# A nanobody against the ACT domain protein LSEI_1046

A glutamate at the start of a helix marked one edge of the binding site on LSEI_1046, a bacterial UPF0735 ACT domain-containing protein. From there, the site ran across small and hydrophobic helical residues to a glutamine on a second helix. Every structure below was computed, and the binding outcomes rest on those models rather than on measurement.

Target sequence: MKQFYIVDSSMLPEVVGKVIAARALLQNGEVKQVSEAVKQVGISRGTYYKYKDYVFLRDPEMASRKAVISLMLHHDRGILSEVLTTMSQVQASIVTINQNIPIHNWASVVMSFDISALQGTLDDLVTKLGDIRGVSDVHLVSVE

Starting nanobody: EVQLVESGGGLVQAGGSLRLSCVASGITLSGSVMAWYRQPPGNERDWVATIGRGSTNYADSVKGRFTVSRDNAKNTLYLQMNSLEPEDTATYYCWDPIDGIWGQGTLVTVSS

The predicted pose of the binder on its target:
């Protein structure tokens, strides 16, 4: 199994940054061929292939912890707004909200959010959301 | 937030010189791979030059005429362009591969 460390780029050999830059050129479509990508950054094709599966740019989204909550909202004015305000107050940064059409005045909602700066626990948040009038069936779907 | 702002473009006569600047905010340029690209009117973006921590590389069309450098104290990337030709007319961009960020560009027009 490969073991990976997180290291500041200033502490790494220059070749690491060049491999990452060459990959970015290929991924964004600036160049179509590895030969051109490596020419632009000043490494050999052999060097690129030696490193490409071992060095990566850290994805900020993969570094953050995320959670998914489902809940039911009564179809009344201001209930979703109160949910969003509650999440903001505990520093849960909302990424997506998917709300279904209300059936019998209740709509299902699935939210994903960043919990890297969450104040308190996820259980506390679930409890707080469930205490809002017009909110029910609050479930933590996943934590990653 | 990372931003790259190019400046120093303008109108210059063939054979002249111009220095472009790219000021970075939200990122430290020292030790980073940075590049200059250019987009001639009506054409695709072309690679111009790349600077790493201890190395530089240039497109064949600009080698010997252009020099890329950086000033770490000012967090600024430079492109010194000498012996300019009308074919160098383009919008010039700096590029940060780590953050995937392009600047808005600065127009260079070289008149014959």

Residues are numbered sequentially along each chain, without an antibody numbering scheme. The nanobody's CDR2 loop met the glutamate, target E14, while CDR1 and CDR3 lay against the helix that followed it. In the framework, binder Y37 and W47 contacted target Q40, and binder D60 formed a salt bridge with target K39. Each variant was compared with its parent sequence, the best design up to that point.

## CDR2 and the glutamate

The first variant changed G to P at position 52, R to L at 53 and S to L at 55. Binder G52 had only grazed target E14, whereas R53 hydrogen-bonded to E14 and the target L12 backbone, and S55 to target E14 and K18. The mutations were predicted to diminish binding sharply. No reliable complex emerged, perhaps because leucine side chains cannot make hydrogen bonds and proline restricts the loop.

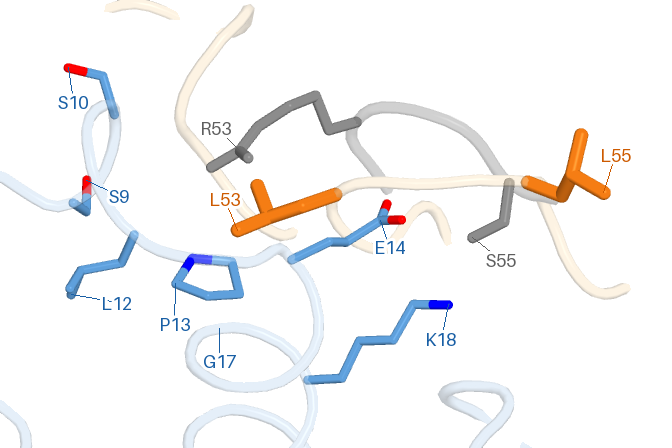
R to L at 53 and S to L at 55, laid onto the parent's pose near target L12, E14 and K18, with old side chains gray, new ones orange and target residues blue. Here and below, any dashes link polar atoms that lie close in one sampled model; the text goes by what most predictions agree on, which may be fewer bonds.

Next came G to R at position 52, S to G at 55 and P to S at 97, where the proline had rested on target A21. Predicted binding again fell steeply. The model found no convincing placement, so the cause was unclear, although glycine did remove the hydroxyl that had reached target E14 and K18.

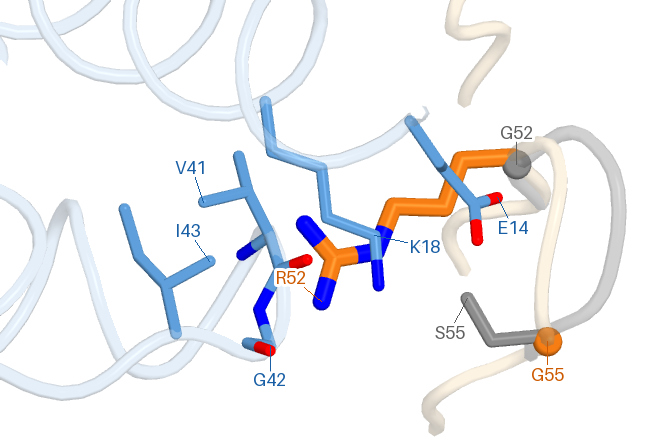
G to R at 52 and S to G at 55, overlaid on the parent's pose beside target E14 and K18.

## CDR3 and the flanks of the site

Another variant changed S to R at position 32 and G to N at 100. Neither original residue had a steady contact with the target. This pair was predicted to boost binding and became the parent sequence. Binder N100 lay against target N28, the backbone of binder P97 gained a hydrogen bond to N28, and binder I98 replaced P97 against target A21. R32 still made no lasting contact, making the asparagine the likelier contributor, though it was not tested alone.

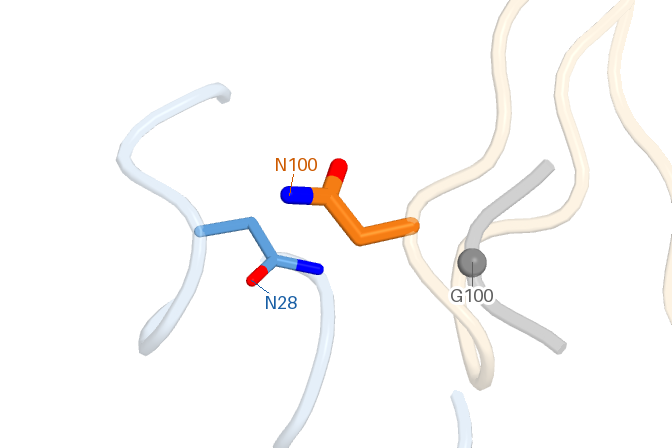
G to N at 100, beside target N28.

T to Q at position 50 was combined with N to D at 57 and P to Y at 97. Binder T50 had hydrogen-bonded to the target Q40 backbone, N57 had skimmed target K39 through G42, and P97 had bonded to target N28. A large loss of binding was predicted, with no dependable pose. The aspartate may have been repelled by nearby backbone carbonyls, but the two bulkier residues were also suspects.

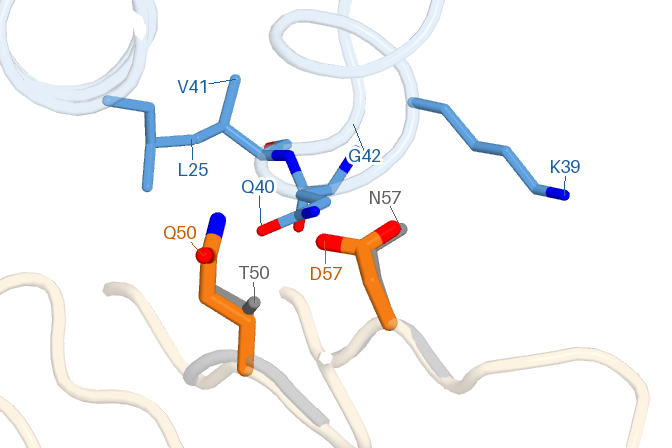
N to D at 57 and T to Q at 50, placed on the parent's pose near target K39, Q40 and V41.

## The surroundings of target L12 and E14

R to H at position 53 and N to Y at 100 replaced the residues that contacted target L12 and E14 on one side and N28 on the other. Together they were predicted to diminish binding. Binder H53 still touched E14 but made neither of the arginine's hydrogen bonds, plausibly because it was shorter. Y100 stayed against N28, yet the bond from binder P97 to N28 disappeared.

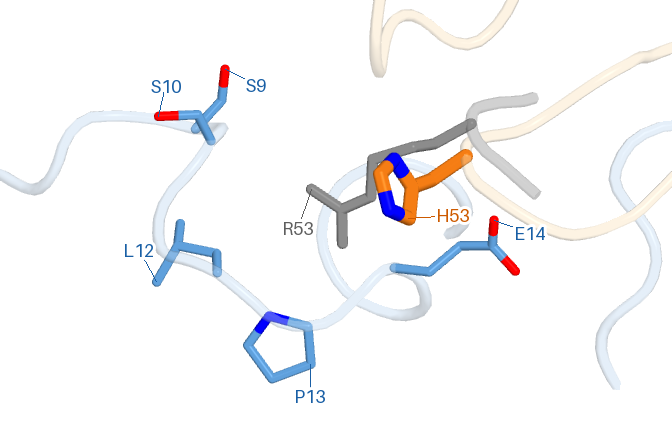
R to H at 53, near target L12 and E14.

The two CDR2 side chains that hydrogen-bonded around target E14 were then exchanged, R to Q at position 53 and S to Y at 55. Modelled binding diminished. Binder Q53 only brushed target S9, S10 and E14, and Y55 leaned on E14, K18 and V41 without hydrogen bonding. Binder G54 also lost its backbone bond to E14. Added surface apparently could not replace these polar contacts.

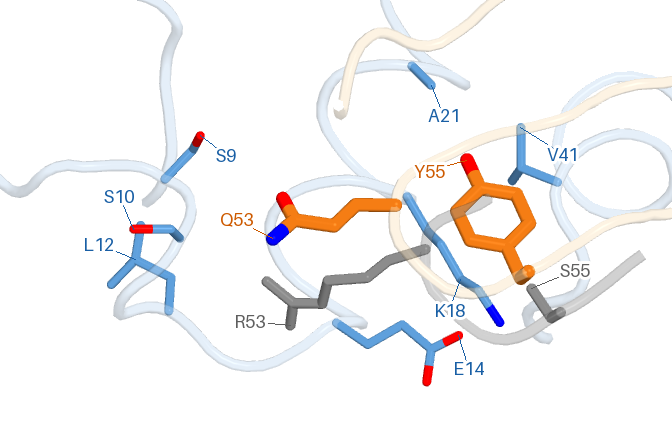
R to Q at 53 and S to Y at 55, with target S9, E14, K18 and V41.

A further variant carried T to Y at position 50, G to Y at 52 and R to K at 53, at sites that had faced target Q40, E14 and L12. It too was predicted to diminish binding. Binder Y50 met target V41, and Y52 covered E14, G17 and K18, while K53 touched E14 without the arginine's hydrogen bonds. A positive charge may not have sufficed without arginine's broad set of hydrogen-bond donors.

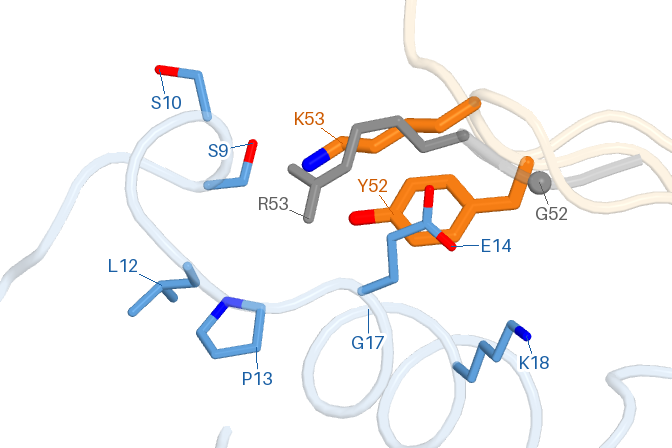
R to K at 53 and G to Y at 52, near target L12, E14, G17 and K18.

V to T at position 33, G to D at 52 and N to S at 100 altered residues lying against target A21, close to E14 and against N28, respectively. The prediction was for diminished binding. Binder T33 kept the A21 contact, but S100 scarcely reached N28. D52 touched target K18 while placing a negative charge next to E14, and binder R53 lost its backbone bond to that glutamate. Repulsion was a plausible cause.

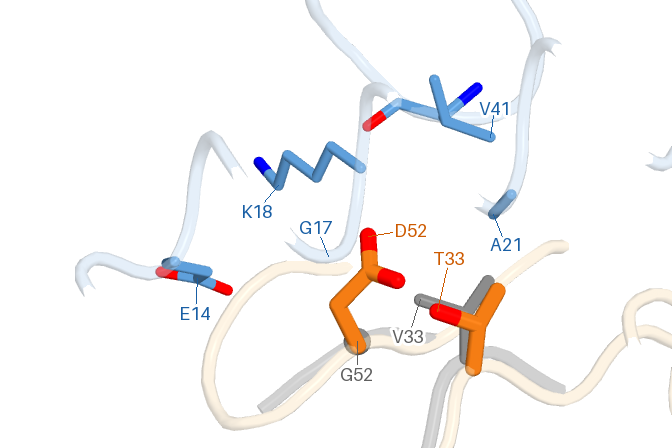
V to T at 33 and G to D at 52, facing target E14, K18 and A21.

## CDR2 and CDR3 across the helical face

The next mutations were T to R at position 50, G to R at 54 and I to V at 98. Binder T50 had contacted target Q40, the G54 backbone had bonded to target E14, and I98 had nestled among target I20, A21 and L57. Binding was predicted to diminish greatly, and no credible complex formed. The arginines may have crowded the interface, while valine offered less hydrophobic surface.

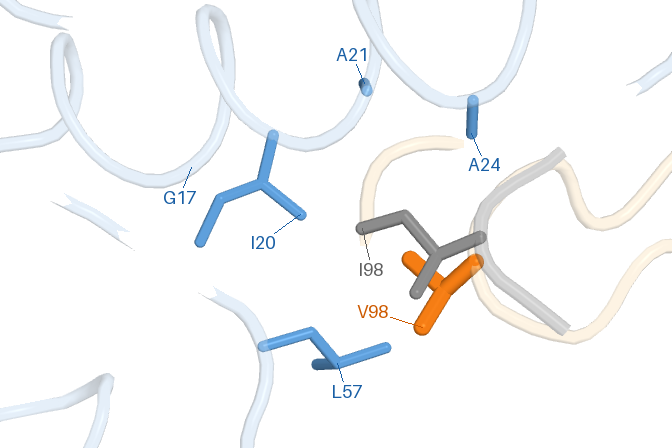
I to V at 98, superimposed on the parent's pose near target I20, A21 and L57.

G to H at position 54 and S to R at 55 changed two partners of target E14. They came with W to Q at 95, where the indole ring had spanned target L25, N28 and E30. The computed outcome was a severe drop in binding, without a settled pose. Loss of the ring and extra bulk in CDR2 were both possible explanations.

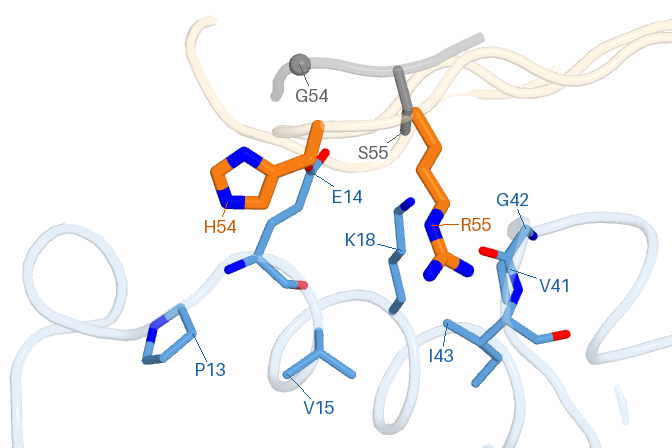
S to R at 55 and G to H at 54, set on the parent's pose beside target E14 and K18.

G to H at position 54 was also tried with W to R at 95 and P to W at 97, replacing both CDR3 residues beside target N28 ahead of I98. This combination was predicted to diminish binding markedly. Binder H54 kept the backbone bond to target E14, R95 formed a salt bridge with E30, and W97 reached A21, L25, Q40 and V41. However, binder V33, T50 and I98 each lost a packing contact, suggesting that the large ring at 97 displaced its neighbours.

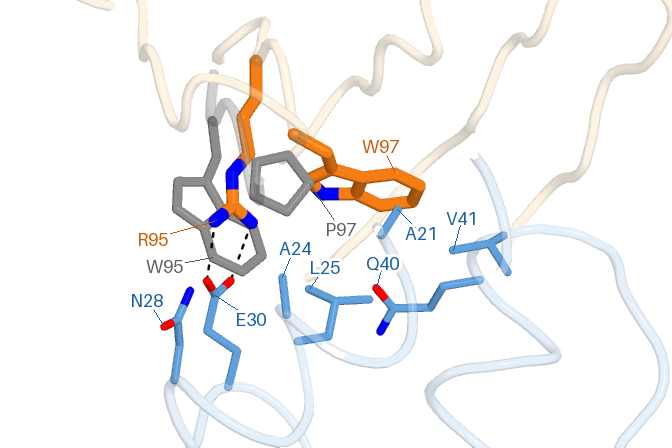
P to W at 97 and W to R at 95, with target A21, L25, E30 and Q40.

T to V at position 50, G to D at 52 and S to D at 55 changed a partner of target Q40 and two residues near target E14. Predicted binding was far weaker. No trustworthy pose was available to inspect, but two carboxylates beside a glutamate would be expected to repel it.

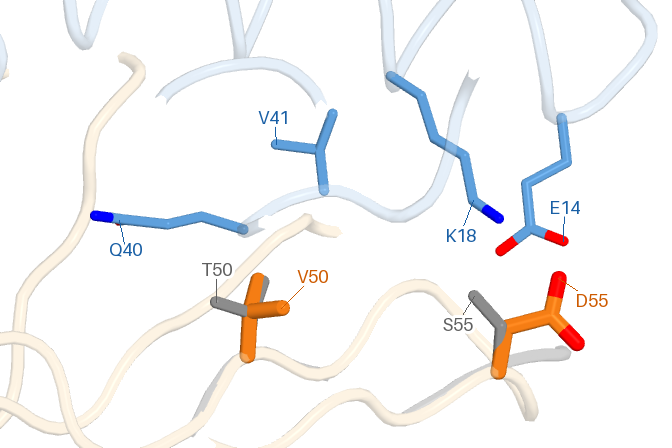
S to D at 55 and T to V at 50, laid onto the parent's pose near target E14, K18 and Q40.

## CDR1 and the space between the helices

Another variant introduced V to Y at position 33, T to M at 50 and S to T at 55. The old residues had touched target A21, Q40, and the E14 and K18 pair, respectively. These mutations were predicted to boost binding, and all three entered the parent sequence. Binder Y33 spread over target G17, K18 and A21, where the small glycine and alanine presumably left room for a ring. M50 spanned target L25 and Q40, T55 retained a hydrogen bond to E14, and binder N57 gained one to the Q40 backbone. Their individual contributions could not be separated.

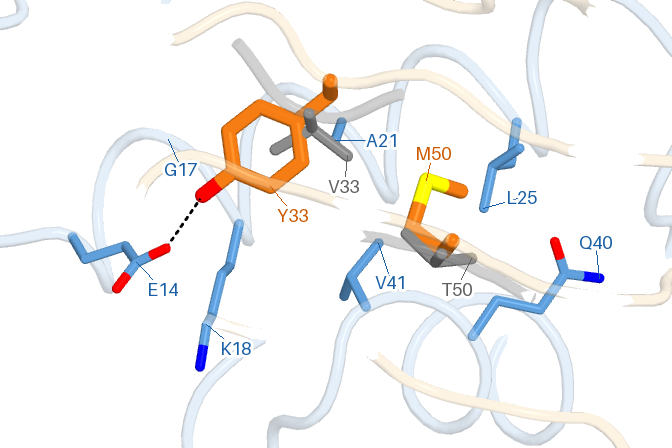
V to Y at 33 and T to M at 50, against target G17, K18, A21, L25 and Q40.

Y to F at position 33 was paired with R to K at 53, where the arginine now bonded to the target S9 backbone as well as L12 and E14. Despite their conservative chemistry, the mutations were predicted to diminish binding. Binder F33 covered the same three residues as the tyrosine, while K53 made only glancing contact with target S10 and E14. This pointed toward the loss of arginine, without excluding a role for the tyrosine hydroxyl.

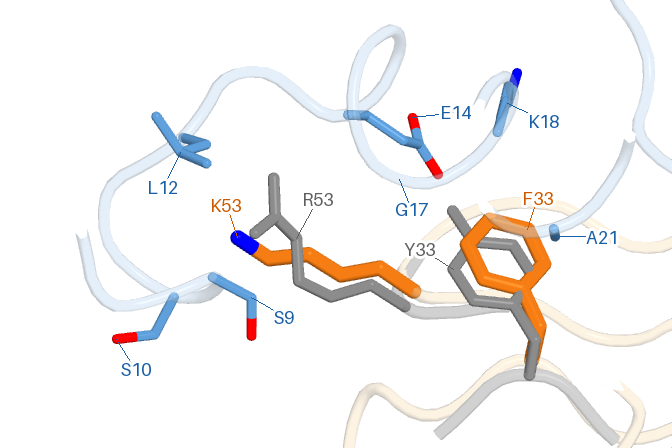
Y to F at 33 and R to K at 53, near target L12, E14, K18 and A21.

S to E at position 30, G to S at 54 and P to I at 97 followed. Binder S30 had no persistent contact, G54 bonded to target E14 through its backbone, and P97 met target L25 and N28. Predicted binding was essentially unchanged, and the parent sequence was retained. Binder E30 stayed clear of the target, S54 added a side-chain hydrogen bond to E14, and I97 extended to target A24. Binder M50 shifted from L25 and Q40 to V41, which may have offset those gains.

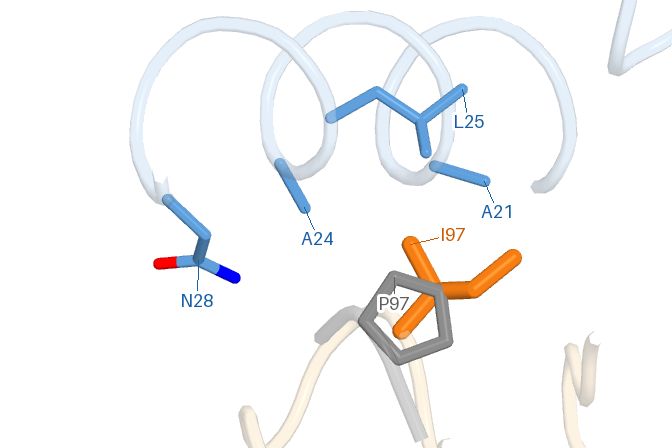
P to I at 97, beside target A24, L25 and N28.

Y to Q at position 33, R to L at 53 and N to E at 57 replaced the ring over target A21 and the backbone-binding partners of target L12 and Q40. Binding was predicted to diminish drastically. The model could not place this variant with confidence, possibly because three separate points of attachment had changed at once.

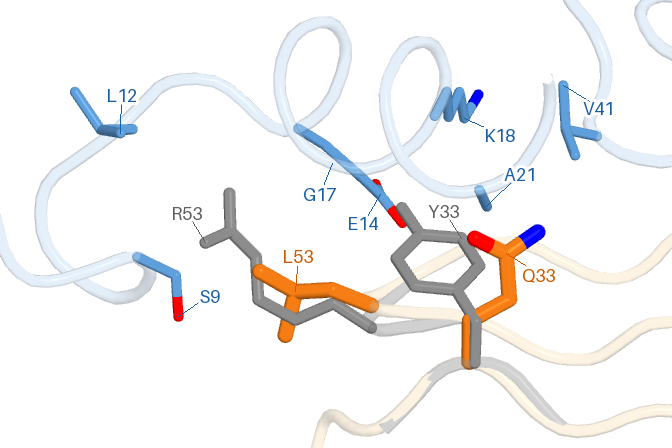
Y to Q at 33 and R to L at 53, overlaid on the parent's pose near target L12, E14 and A21.

## Target L25 and its neighbours

G to S at position 54 and P to I at 97 were then combined with M to V at 50, where methionine had touched target L25 and Q40. A boost in binding was predicted, and this variant became the parent sequence. Binder S54 again bonded to target E14 through both backbone and side chain, I97 covered A24 and L25, and V50 rested on Q40. The shorter valine may have accommodated isoleucine better than methionine had, although the earlier variant with S54 and I97 also differed at position 30.

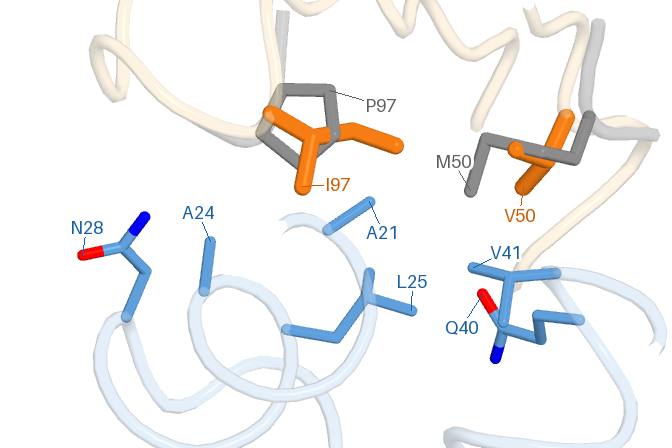
P to I at 97 and M to V at 50, with target A24, L25 and Q40.

G to S at position 52 and S to D at 54, both beside target E14, were tested with I to W at 98, against target I20, A21 and L57. The set was predicted to diminish binding substantially. Binder S52 gained a hydrogen bond to E14 and W98 added contact with target G17, but D54 pressed a like charge against the glutamate. Binder N57 also lost its bond to the Q40 backbone. Repulsion may have outweighed the new contacts.

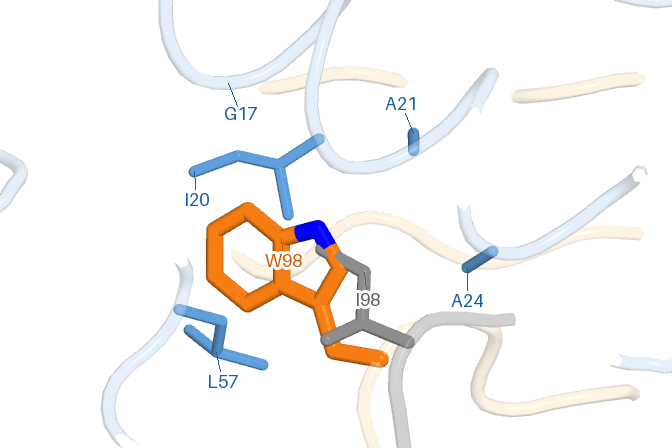
I to W at 98, among target G17, I20, A21 and L57.

## The resulting design

The best design carried R32, Y33, V50, S54, T55, I97 and N100 in place of the starting residues. It was predicted to bind far better than the starting nanobody, with a confidently modelled interface in which binder Y33 also hydrogen-bonded to the target K18 backbone.

Final nanobody: EVQLVESGGGLVQAGGSLRLSCVASGITLSGRYMAWYRQPPGNERDWVAVIGRSTTNYADSVKGRFTVSRDNAKNTLYLQMNSLEPEDTATYYCWDIIDNIWGQGTLVTVSS

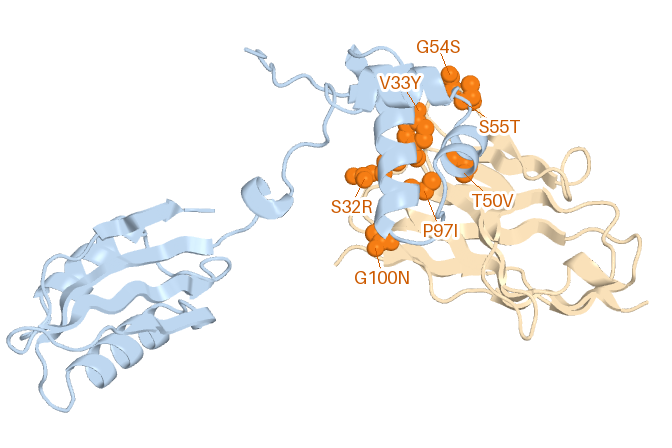
The whole final complex, with the target pale blue, the binder pale orange and side chains that differ from the start as orange spheres.

## What the target favored

Around target E14, the predictions favored arginine at binder position 53, reaching the S9 and L12 backbone, with glycine at 52 and small hydroxyl side chains at 54 and 55. Along the helix, they favored tyrosine at binder position 33 over target G17, K18 and A21, isoleucine at 97 and 98 on the hydrophobic surface, and W95 and N100 beside target N28. At target Q40, the preferred binder residues were a compact V50 and a hydrogen-bonding N57, supported by framework Y37 and W47 and by the salt bridge from binder D60 to target K39.

The predictions disfavored acidic residues at binder positions 52, 54, 55 and 57, large side chains at 52, 54 and 55, aromatic rings at 97, and every replacement tried for R53 or W95. Because mutations were always made in groups, these preferences were inferred from recurring patterns rather than from isolated effects.